# Nanobody mutations against a bacterial thioredoxin-like fold protein

The surface covered by this nanobody, on a bacterial thioredoxin-like fold domain-containing protein, centred on an exposed strand beside the end of a helix and an adjoining loop. It mixed hydrophobic side chains, charged groups and accessible backbone. All structures and outcomes here were computed, and none was measured experimentally.

Target sequence: MRALVLYHPNSEHSGQVEDYARDFKRFKGKDLELVSLETREGAHLAELYDVVRYPAVLVIGPDGVMQKIWEAPLMPLMDEVNSYVYDYNRDLARAQLLTISPLNS

Starting nanobody: QLQLVESGGGLVQAGGSMRLSCAASGFTDIYSMGWHRQAPGKQRELVAKIRDDVTIYDDSVKGRFTISRDNTKNTVYLQMNSLKVEDTAVYYCAATVRSDNSQTFYWGQGTQVTVSS

Here is the predicted structure of the unmutated complex.
Amino acid sequence: MRALVLYHPNSEHSGQVEDYARDFKRFKGKDLELVSLETREGAHLAELYDVVRYPAVLVIGPDGVMQKIWEAPLMPLMDEVNSYVYDYNRDLARAQLLTISPLNS
Amino acid sequence: QLQLVESGGGLVQAGGSMRLSCAASGFTDIYSMGWHRQAPGKQRELVAKIRDDVTIYDDSVKGRFTISRDNTKNTVYLQMNSLKVEDTAVYYCAATVRSDNSQTFYWGQGTQVTVSS
């Protein structure tokens, strides 16, 4: 699971993005990857998923399967983003329990 | 109920051609449609996408694959020419629905494309 933010560093919105990611880590205990639109990867993701307003929050599932994108002007509620990340982590934890079970047997 | 139904996959010799179709039903508003593929043990990756008249292709398929859309039927097509063994994958249709501040992704069940040498 990748949870990331596409944005322009050194822009009017960069402080907001950095604050959001810091607060997400503080209050939800998880990292958001900050991806600059000025990099090859960031530009590719924006083109690939037709992201037209920034900043944007992306949640990409296992095997690179895109799940959800939130775009400006509003940063998404952290609980909404976290619900996608929690569902993934819960499913991963269940898979790990099944893996542990075969190891115990 | 929202459905994406792929068709047209199968077995083809290298250098051959194949056309995939994806019909969307139950959608009120589709923002974009496209094709992704996943080879065994690899990540699902974009092949081609179309929104209105804008098309986007992965570099590995440019000049060989063409995406098109029938706007009257919410159907997208992928014409695949000069097929290579490395094009072997399950091909998934994707559609996005756009709300005010978000895009939600919907996926088909996939169709196998196998390119033999």
């Amino acid at each position: 699971m990748r949870a990331l933010v596409l944005y322009h560093p050194n822009s009017e919105h960069s402080g907001q993005v950095e604050d959001y990611a810091r607060d997400f880590k503080r209050f939800k205990g998880k990292d958001l990857e900050l991806v600059s639109l000025e990099t090859r990867e960031g530009a590719h993701l924006a083109e690939l998923y037709d992201v037209v307003r920034y900043p944007a929050v992306l949640v990409i599932g296992p095997d690179g399967v895109m799940q959800k994108i939130w775009e400006a002007p509003l940063m998404p509620l952290m609980d909404e983003v976290n619900s996608y990340v929690y569902d993934y982590n819960r499913d991963l934890a269940r898979a790990q329990l099944l893996t542990i079970s075969p190891l115990n047997s | 109920q929202l459905q994406l139904v792929e068709s047209g996959g199968g077995l083809v010799q290298a250098g051959g051609s194949m056309r995939l179709s994806c019909a969307a039903s139950g959608f009120t508003d589709i923002y974009s449609m496209g094709w992704h593929r996943q080879a065994p043990g690899k990540q699902r990756e974009l092949v081609a996408k179309i929104r209105d008249d804008v098309t986007i292709y992965d570099d590995s398929v440019k000049g060989r694959f063409t995406i098109s859309r029938d706007n009257t039927k919410n159907t997208v097509y992928l014409q695949m020419n000069s097929l290579k063994v490395e094009d072997t994958a399950v091909y998934y249709c994707a559609a996005t629905v756009r709300s005010d501040n978000s895009q939600t992704f919907y996926w088909g069940q996939g169709t196998q494309v196998t390119v033999s040498s």

Initially, the nanobody's third binding loop, CDR3, paired its backbone with target Ile69 and Glu71. CDR1 and CDR2 met the region around target Asp50, while framework residues covered target Leu48 and Asp63 through Met66.

Each trial mutated the reference, meaning the best design so far, and was compared with it. Only beneficial trials were carried forward. Residues belong to the nanobody unless marked as the target's.

## Trial 1: aspartate 100 to glycine, asparagine 101 to serine

This CDR3 pair was predicted to be deleterious. Position 100 had no steady contact before or after, and Ser101 preserved the backbone hydrogen bond to target Glu71. Lys49 even gained a salt bridge to target Asp50, so the contacts left the decline unexplained.

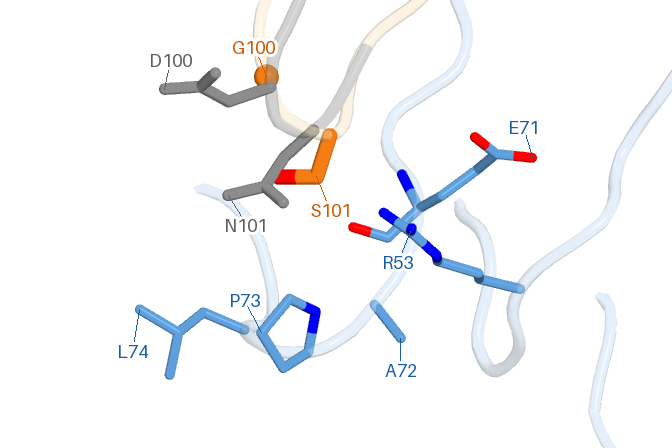
Aspartate 100 to glycine and asparagine 101 to serine near target Arg53 and Glu71, with old side chains gray, new ones orange and target residues blue. Each close-up shows one of several predicted models, with close polar atoms joined by dashes; a bond that most other predictions lack is treated as absent in the text.

## Trial 2: phenylalanine 105 to valine

The mutation was predicted to be strongly deleterious. In CDR3, Phe105 had nestled against target Tyr49, Met66 and Ile69; with valine, no reliable complex emerged. The smaller side chain probably could not fill this hydrophobic patch.

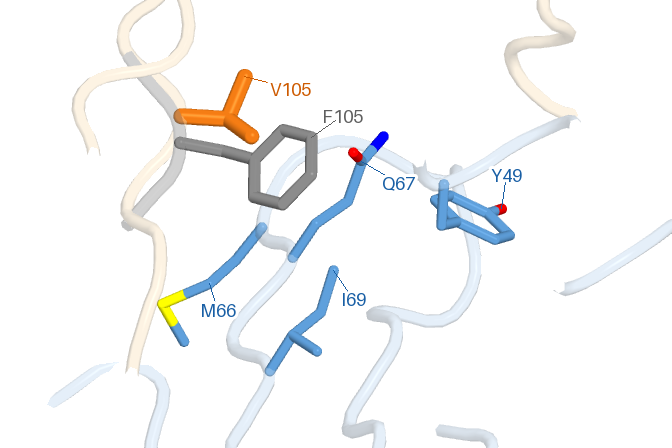
Phenylalanine 105 to valine beside target Tyr49, Met66 and Ile69.

## Trial 3: threonine 104 to tryptophan

Tryptophan here was predicted to be severely deleterious. CDR3's Thr104 had hydrogen-bonded to target Lys68, whereas the variant could not be placed with confidence. A bulky ring plausibly suited this polar site poorly.

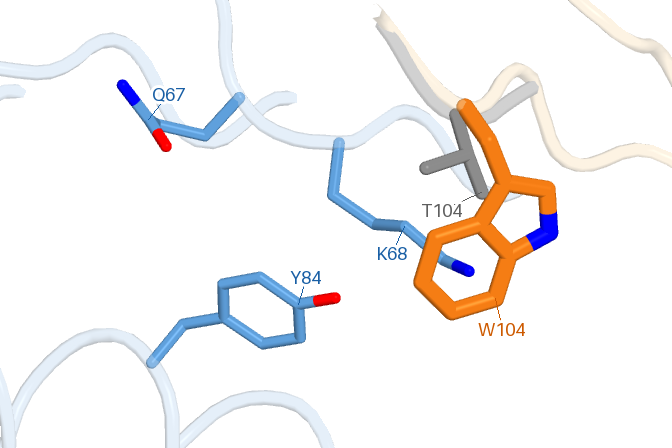
Threonine 104 to tryptophan, overlaid on the earlier pose near target Lys68 and Tyr84.

## Trial 4: arginine 51 to lysine, threonine 104 to aspartate

Together these were predicted to be beneficial, and both entered the reference. In CDR2, Lys51 retained the salt bridge to target Asp50, while Asp104 replaced a hydrogen bond to target Lys68 with packing and a salt bridge. Gln38, Arg98 and Gln103 also gained contacts. The added charge pairing may have helped, though neither mutation was tested alone.

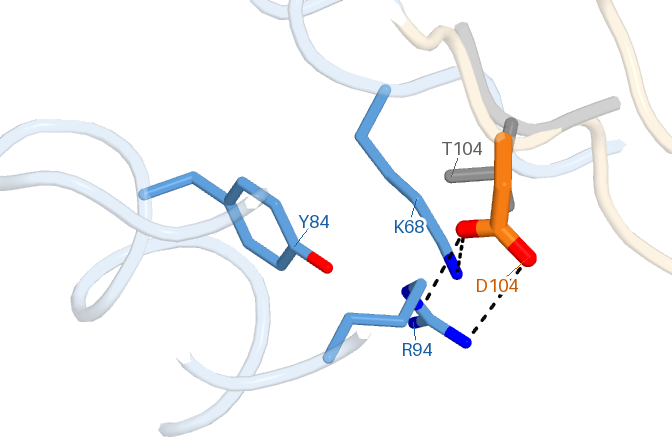
Threonine 104 to aspartate near target Lys68, with the old binder overlaid on the new pose.

## Trial 5: lysine 49 to leucine, aspartate 100 to tyrosine

The combination was predicted to be deleterious. CDR2's Lys49 had bonded to the backbone of target Leu48 and paired with target Asp50. Leucine, lacking an amino group, did neither, which may explain the decline. Tyr100 only grazed target Arg53, where a backbone hydrogen bond had been.

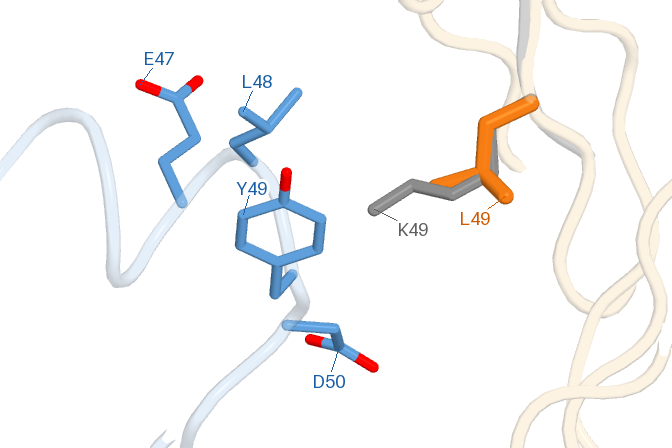
Lysine 49 to leucine beside target Leu48 and Asp50.

## Trial 6: asparagine 101 to leucine, phenylalanine 105 to asparagine

These mutations were predicted to be strongly deleterious, leaving no dependable binding geometry. Asn101 had contacted target Glu71 through its backbone. Putting polar Asn105 against the hydrophobic patch was a likely cause, consistent with trial 2.

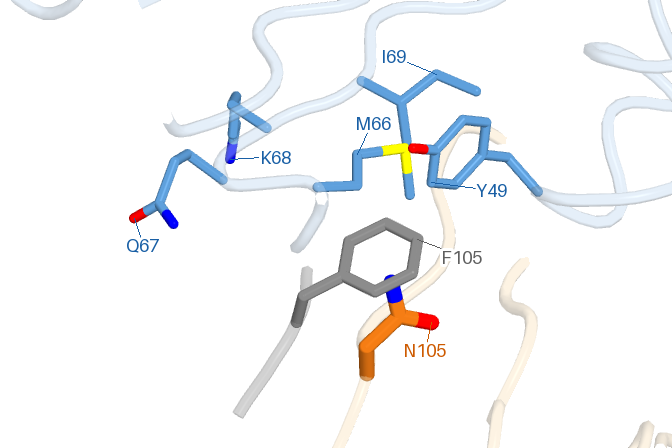
Phenylalanine 105 to asparagine near target Tyr49, Met66 and Ile69.

## Trial 7: lysine 49 to arginine, arginine 98 to isoleucine

The predicted effect was sharply deleterious. Arg49 reached the backbone of target Glu47 and Leu48 but lacked the salt bridge to target Asp50. In CDR3, Ile98 lost arginine's links to target Asp50 and Glu71. Poorer pairing with these acidic residues probably contributed.

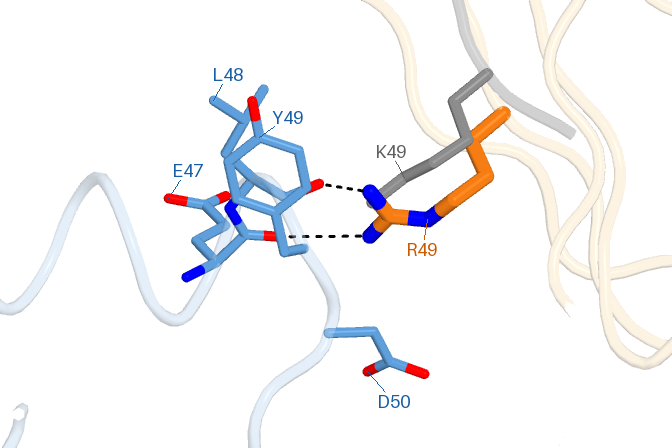
Lysine 49 to arginine beside target Glu47, Leu48 and Asp50.

## Trial 8: isoleucine 56 to aspartate, glutamine 103 to leucine

This variant was predicted to be beneficial and became the reference. CDR3's Leu103 gave up glutamine's hydrogen bonds to target Tyr49, Asp50 and Glu71 but kept backbone pairing and packing with target Ile69, perhaps suiting that nonpolar neighbour better. Ser32 gained a hydrogen bond to target Asp50. In CDR2, Asp56 replaced a residue by then lacking steady contacts and sat near the like charge of target Glu47, offering no obvious advantage.

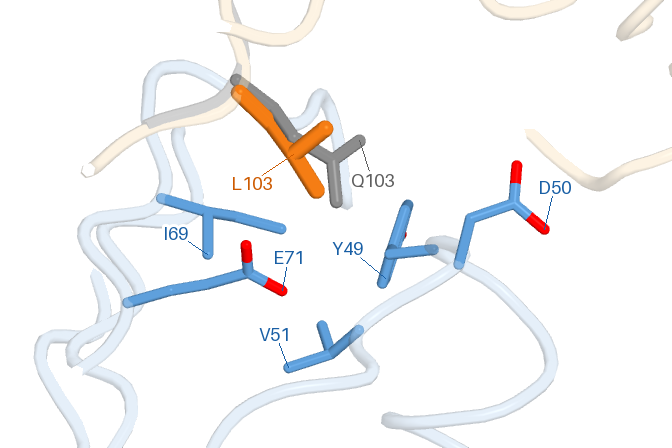
Glutamine 103 to leucine among target Tyr49, Ile69 and Glu71.

## Trial 9: aspartate 29 to serine, aspartate 100 to glycine

Replacing both aspartates was predicted to be strongly deleterious. Position 29 in CDR1 had no lasting contact either way, and Gly100 lost only glancing ones with target Arg53 and Ala72. Ser32 and Arg98 lost hydrogen bonds to target Asp50, suggesting an indirect effect on loop shape.

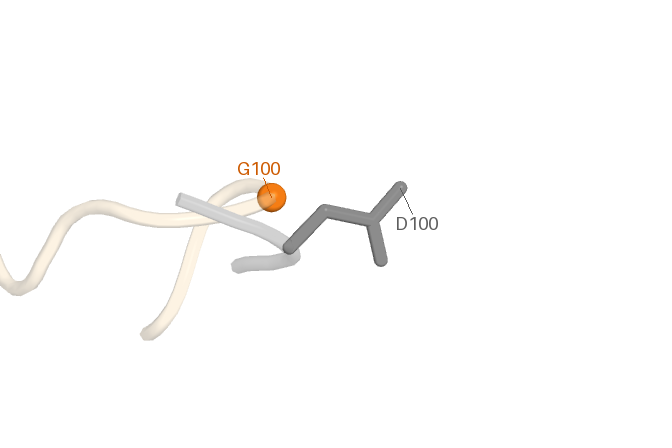
Aspartate 100 to glycine, with no target residue near enough to draw.

## Trial 10: serine 102 to valine, leucine 103 to tryptophan

This CDR3 pair was predicted to be severely deleterious. Ser102 had rested on target Trp70 and Leu103 on target Ile69. The variant found no convincing placement, possibly because extra bulk crowded the paired strands.

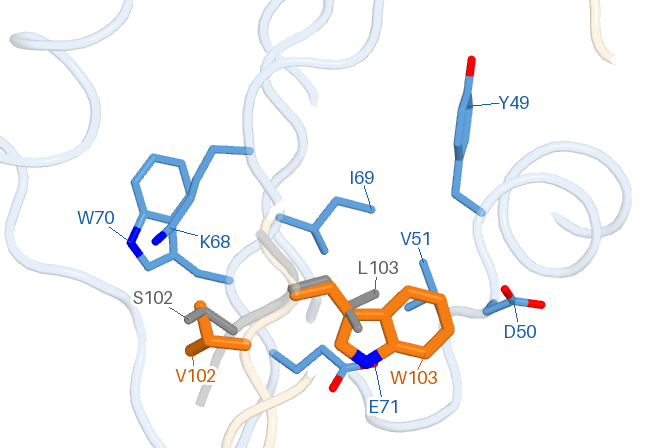
Serine 102 to valine and leucine 103 to tryptophan, overlaid on the earlier pose near target Ile69 and Trp70.

## Trial 11: aspartate 100 to glycine, leucine 103 to glutamine

The two mutations were predicted to be deleterious. Gln103 recovered its former hydrogen bonds, but Gly100 made no steady contact and Ser32 lost its bond to target Asp50. Restoring polar contacts thus did not guarantee improvement, although the mutations' separate effects remained unknown.

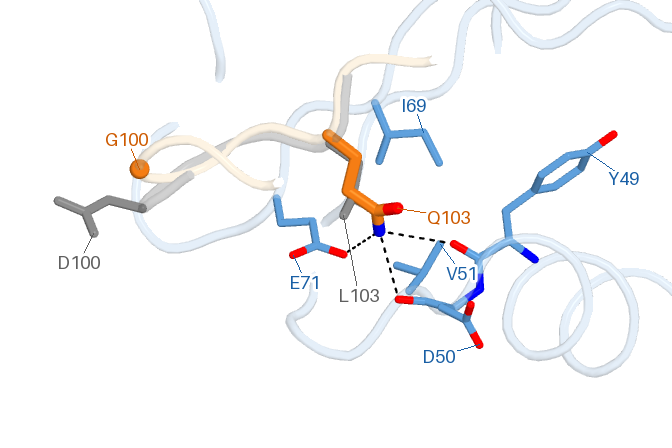
Aspartate 100 to glycine and leucine 103 to glutamine, with target Asp50, Ile69 and Glu71.

## Trial 12: leucine 103 to glycine, aspartate 104 to tryptophan

A strongly deleterious effect was predicted, with no trustworthy complex. Glycine removed the side chain lying against target Ile69, and tryptophan removed the charge facing target Lys68. Trial 3 suggested that tryptophan alone might have sufficed.

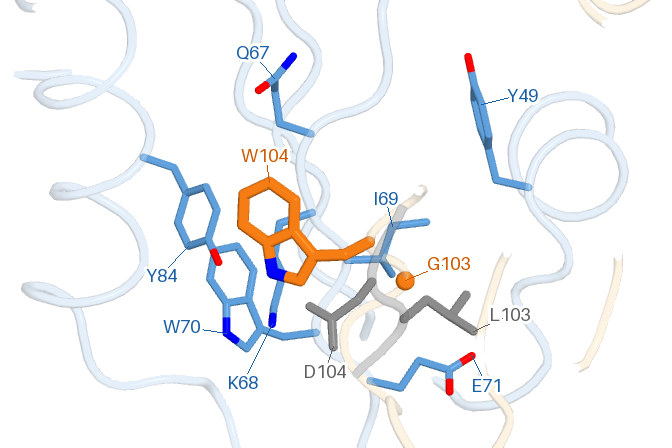
Leucine 103 to glycine and aspartate 104 to tryptophan, superimposed on the earlier pose beside target Lys68 and Ile69.

## Trial 13: tyrosine 31 to phenylalanine, serine 102 to leucine

These were predicted to be highly deleterious. CDR1's Tyr31 had leaned on target Asp50, and Ser102 on target Trp70. Both lost hydroxyl groups and position 102 grew, but the variant's uncertain placement obscured which mattered.

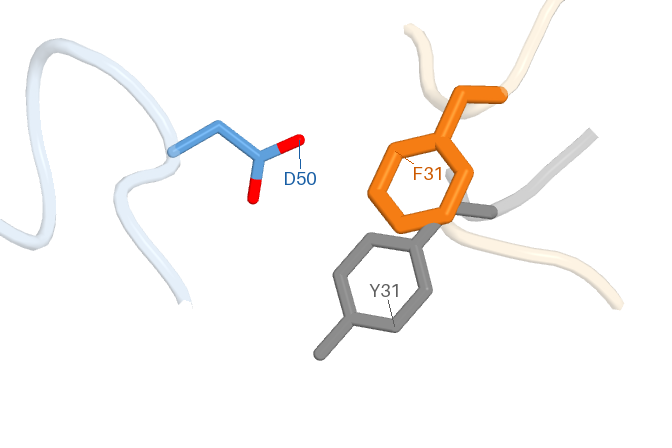
Tyrosine 31 to phenylalanine beside target Asp50.

## Trial 14: arginine 98 to tyrosine, phenylalanine 105 to tyrosine

Introducing both tyrosines was predicted to be strongly deleterious, and no reliable arrangement resulted. Tyr98 could not supply arginine's salt bridge to target Glu71, while Tyr105 may have pushed a hydroxyl into the hydrophobic patch.

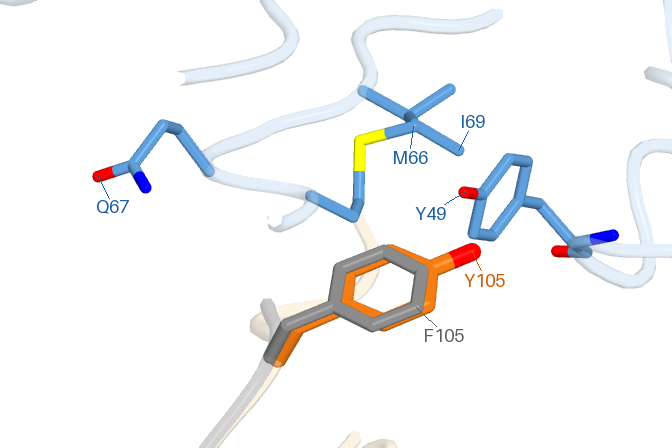
Phenylalanine 105 to tyrosine, overlaid on the earlier pose near target Tyr49, Met66 and Ile69.

## Trial 15: tyrosine 31 to aspartate, aspartate 104 to glutamate

The pair was predicted to be sharply deleterious. Glu104 kept the salt bridge to target Lys68 and added a hydrogen bond to target Tyr84. However, Asp31 lost tyrosine's packing against target Asp50, and Ser32, Gln38 and Lys49 lost hydrogen bonds. Repulsion between Asp31 and target Asp50 was a plausible cause.

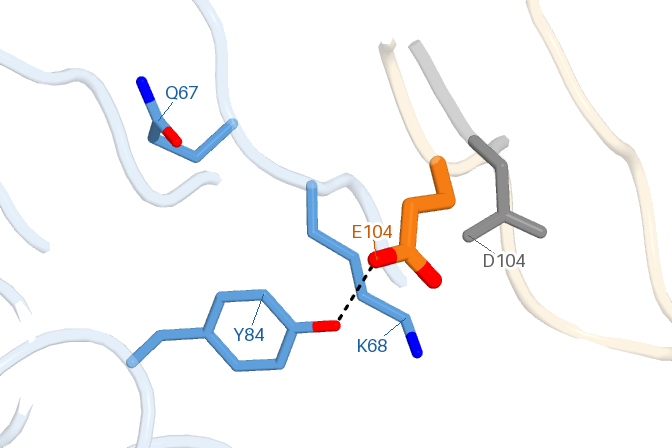
Aspartate 104 to glutamate beside target Lys68 and Tyr84.

## Trial 16: lysine 49 to tryptophan, arginine 98 to alanine

This combination was predicted to be severely deleterious. It removed positive charges that had paired with target Asp50 and Glu71, which may explain why the complex could not be modelled confidently.

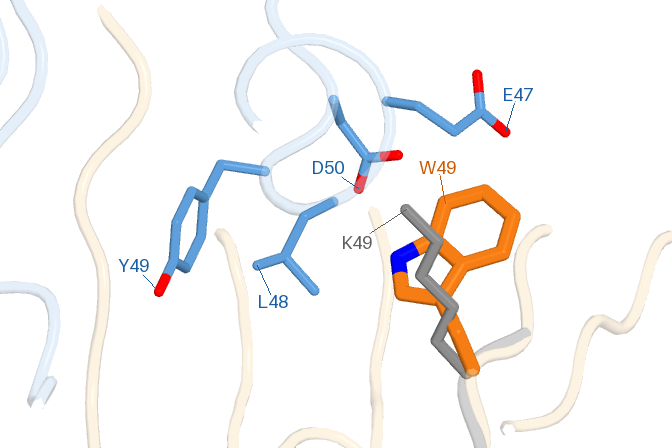
Lysine 49 to tryptophan, superimposed on the earlier pose near target Leu48 and Asp50.

## Trial 17: serine 32 to valine

This CDR1 mutation was predicted to be beneficial and was kept. Valine traded a hydrogen bond to target Asp50 for packing against it, and Lys51 regained its salt bridge to the same residue. The branched side chain may have steadied that charge pair.

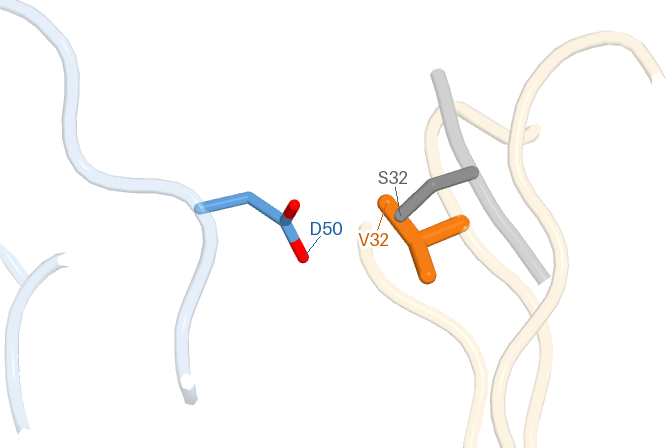
Serine 32 to valine beside target Asp50.

## The final design

The trial 17 variant was best overall, with a predicted interface far better than the starting one. It carried serine 32 to valine, arginine 51 to lysine, isoleucine 56 to aspartate, glutamine 103 to leucine and threonine 104 to aspartate.

Final sequence: QLQLVESGGGLVQAGGSMRLSCAASGFTDIYVMGWHRQAPGKQRELVAKIKDDVTDYDDSVKGRFTISRDNTKNTVYLQMNSLKVEDTAVYYCAATVRSDNSLDFYWGQGTQVTVSS

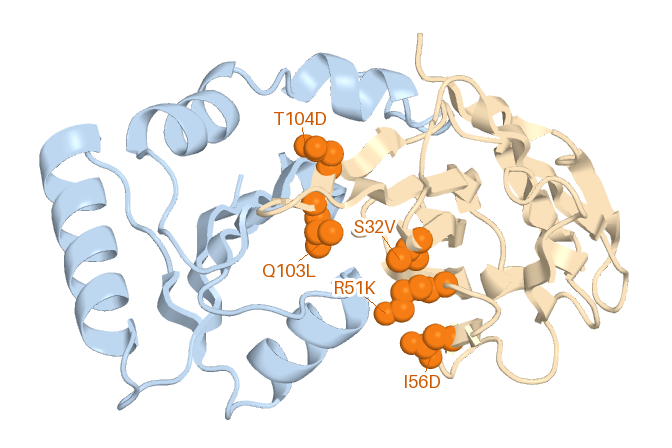
The final complex, with the target pale blue, the nanobody pale orange and mutated side chains as orange spheres.

## What this target wants from a binder

The predictions favored a CDR3 paired with the target strand through the backbone at 101 and 103, with phenylalanine at 105 against target Tyr49, Met66 and Ile69. Small serine at 102, leucine at 103 and aspartate at 104 were also preferred, though that evidence came from paired mutations.

Around target Asp50 and Glu71, they favored positive Lys49, Lys51 and Arg98, with packing from Tyr31 and Val32. Framework Gln38, Gln43, Arg44, Leu46 and Trp107 completed the interface but were never varied.

The clearest things to avoid were valine at 105 and tryptophan at 104. Paired mutations also argued against removing the charges at 49 and 98, placing an acid at 31, enlarging 102, or replacing Asp100 despite its sparse contacts.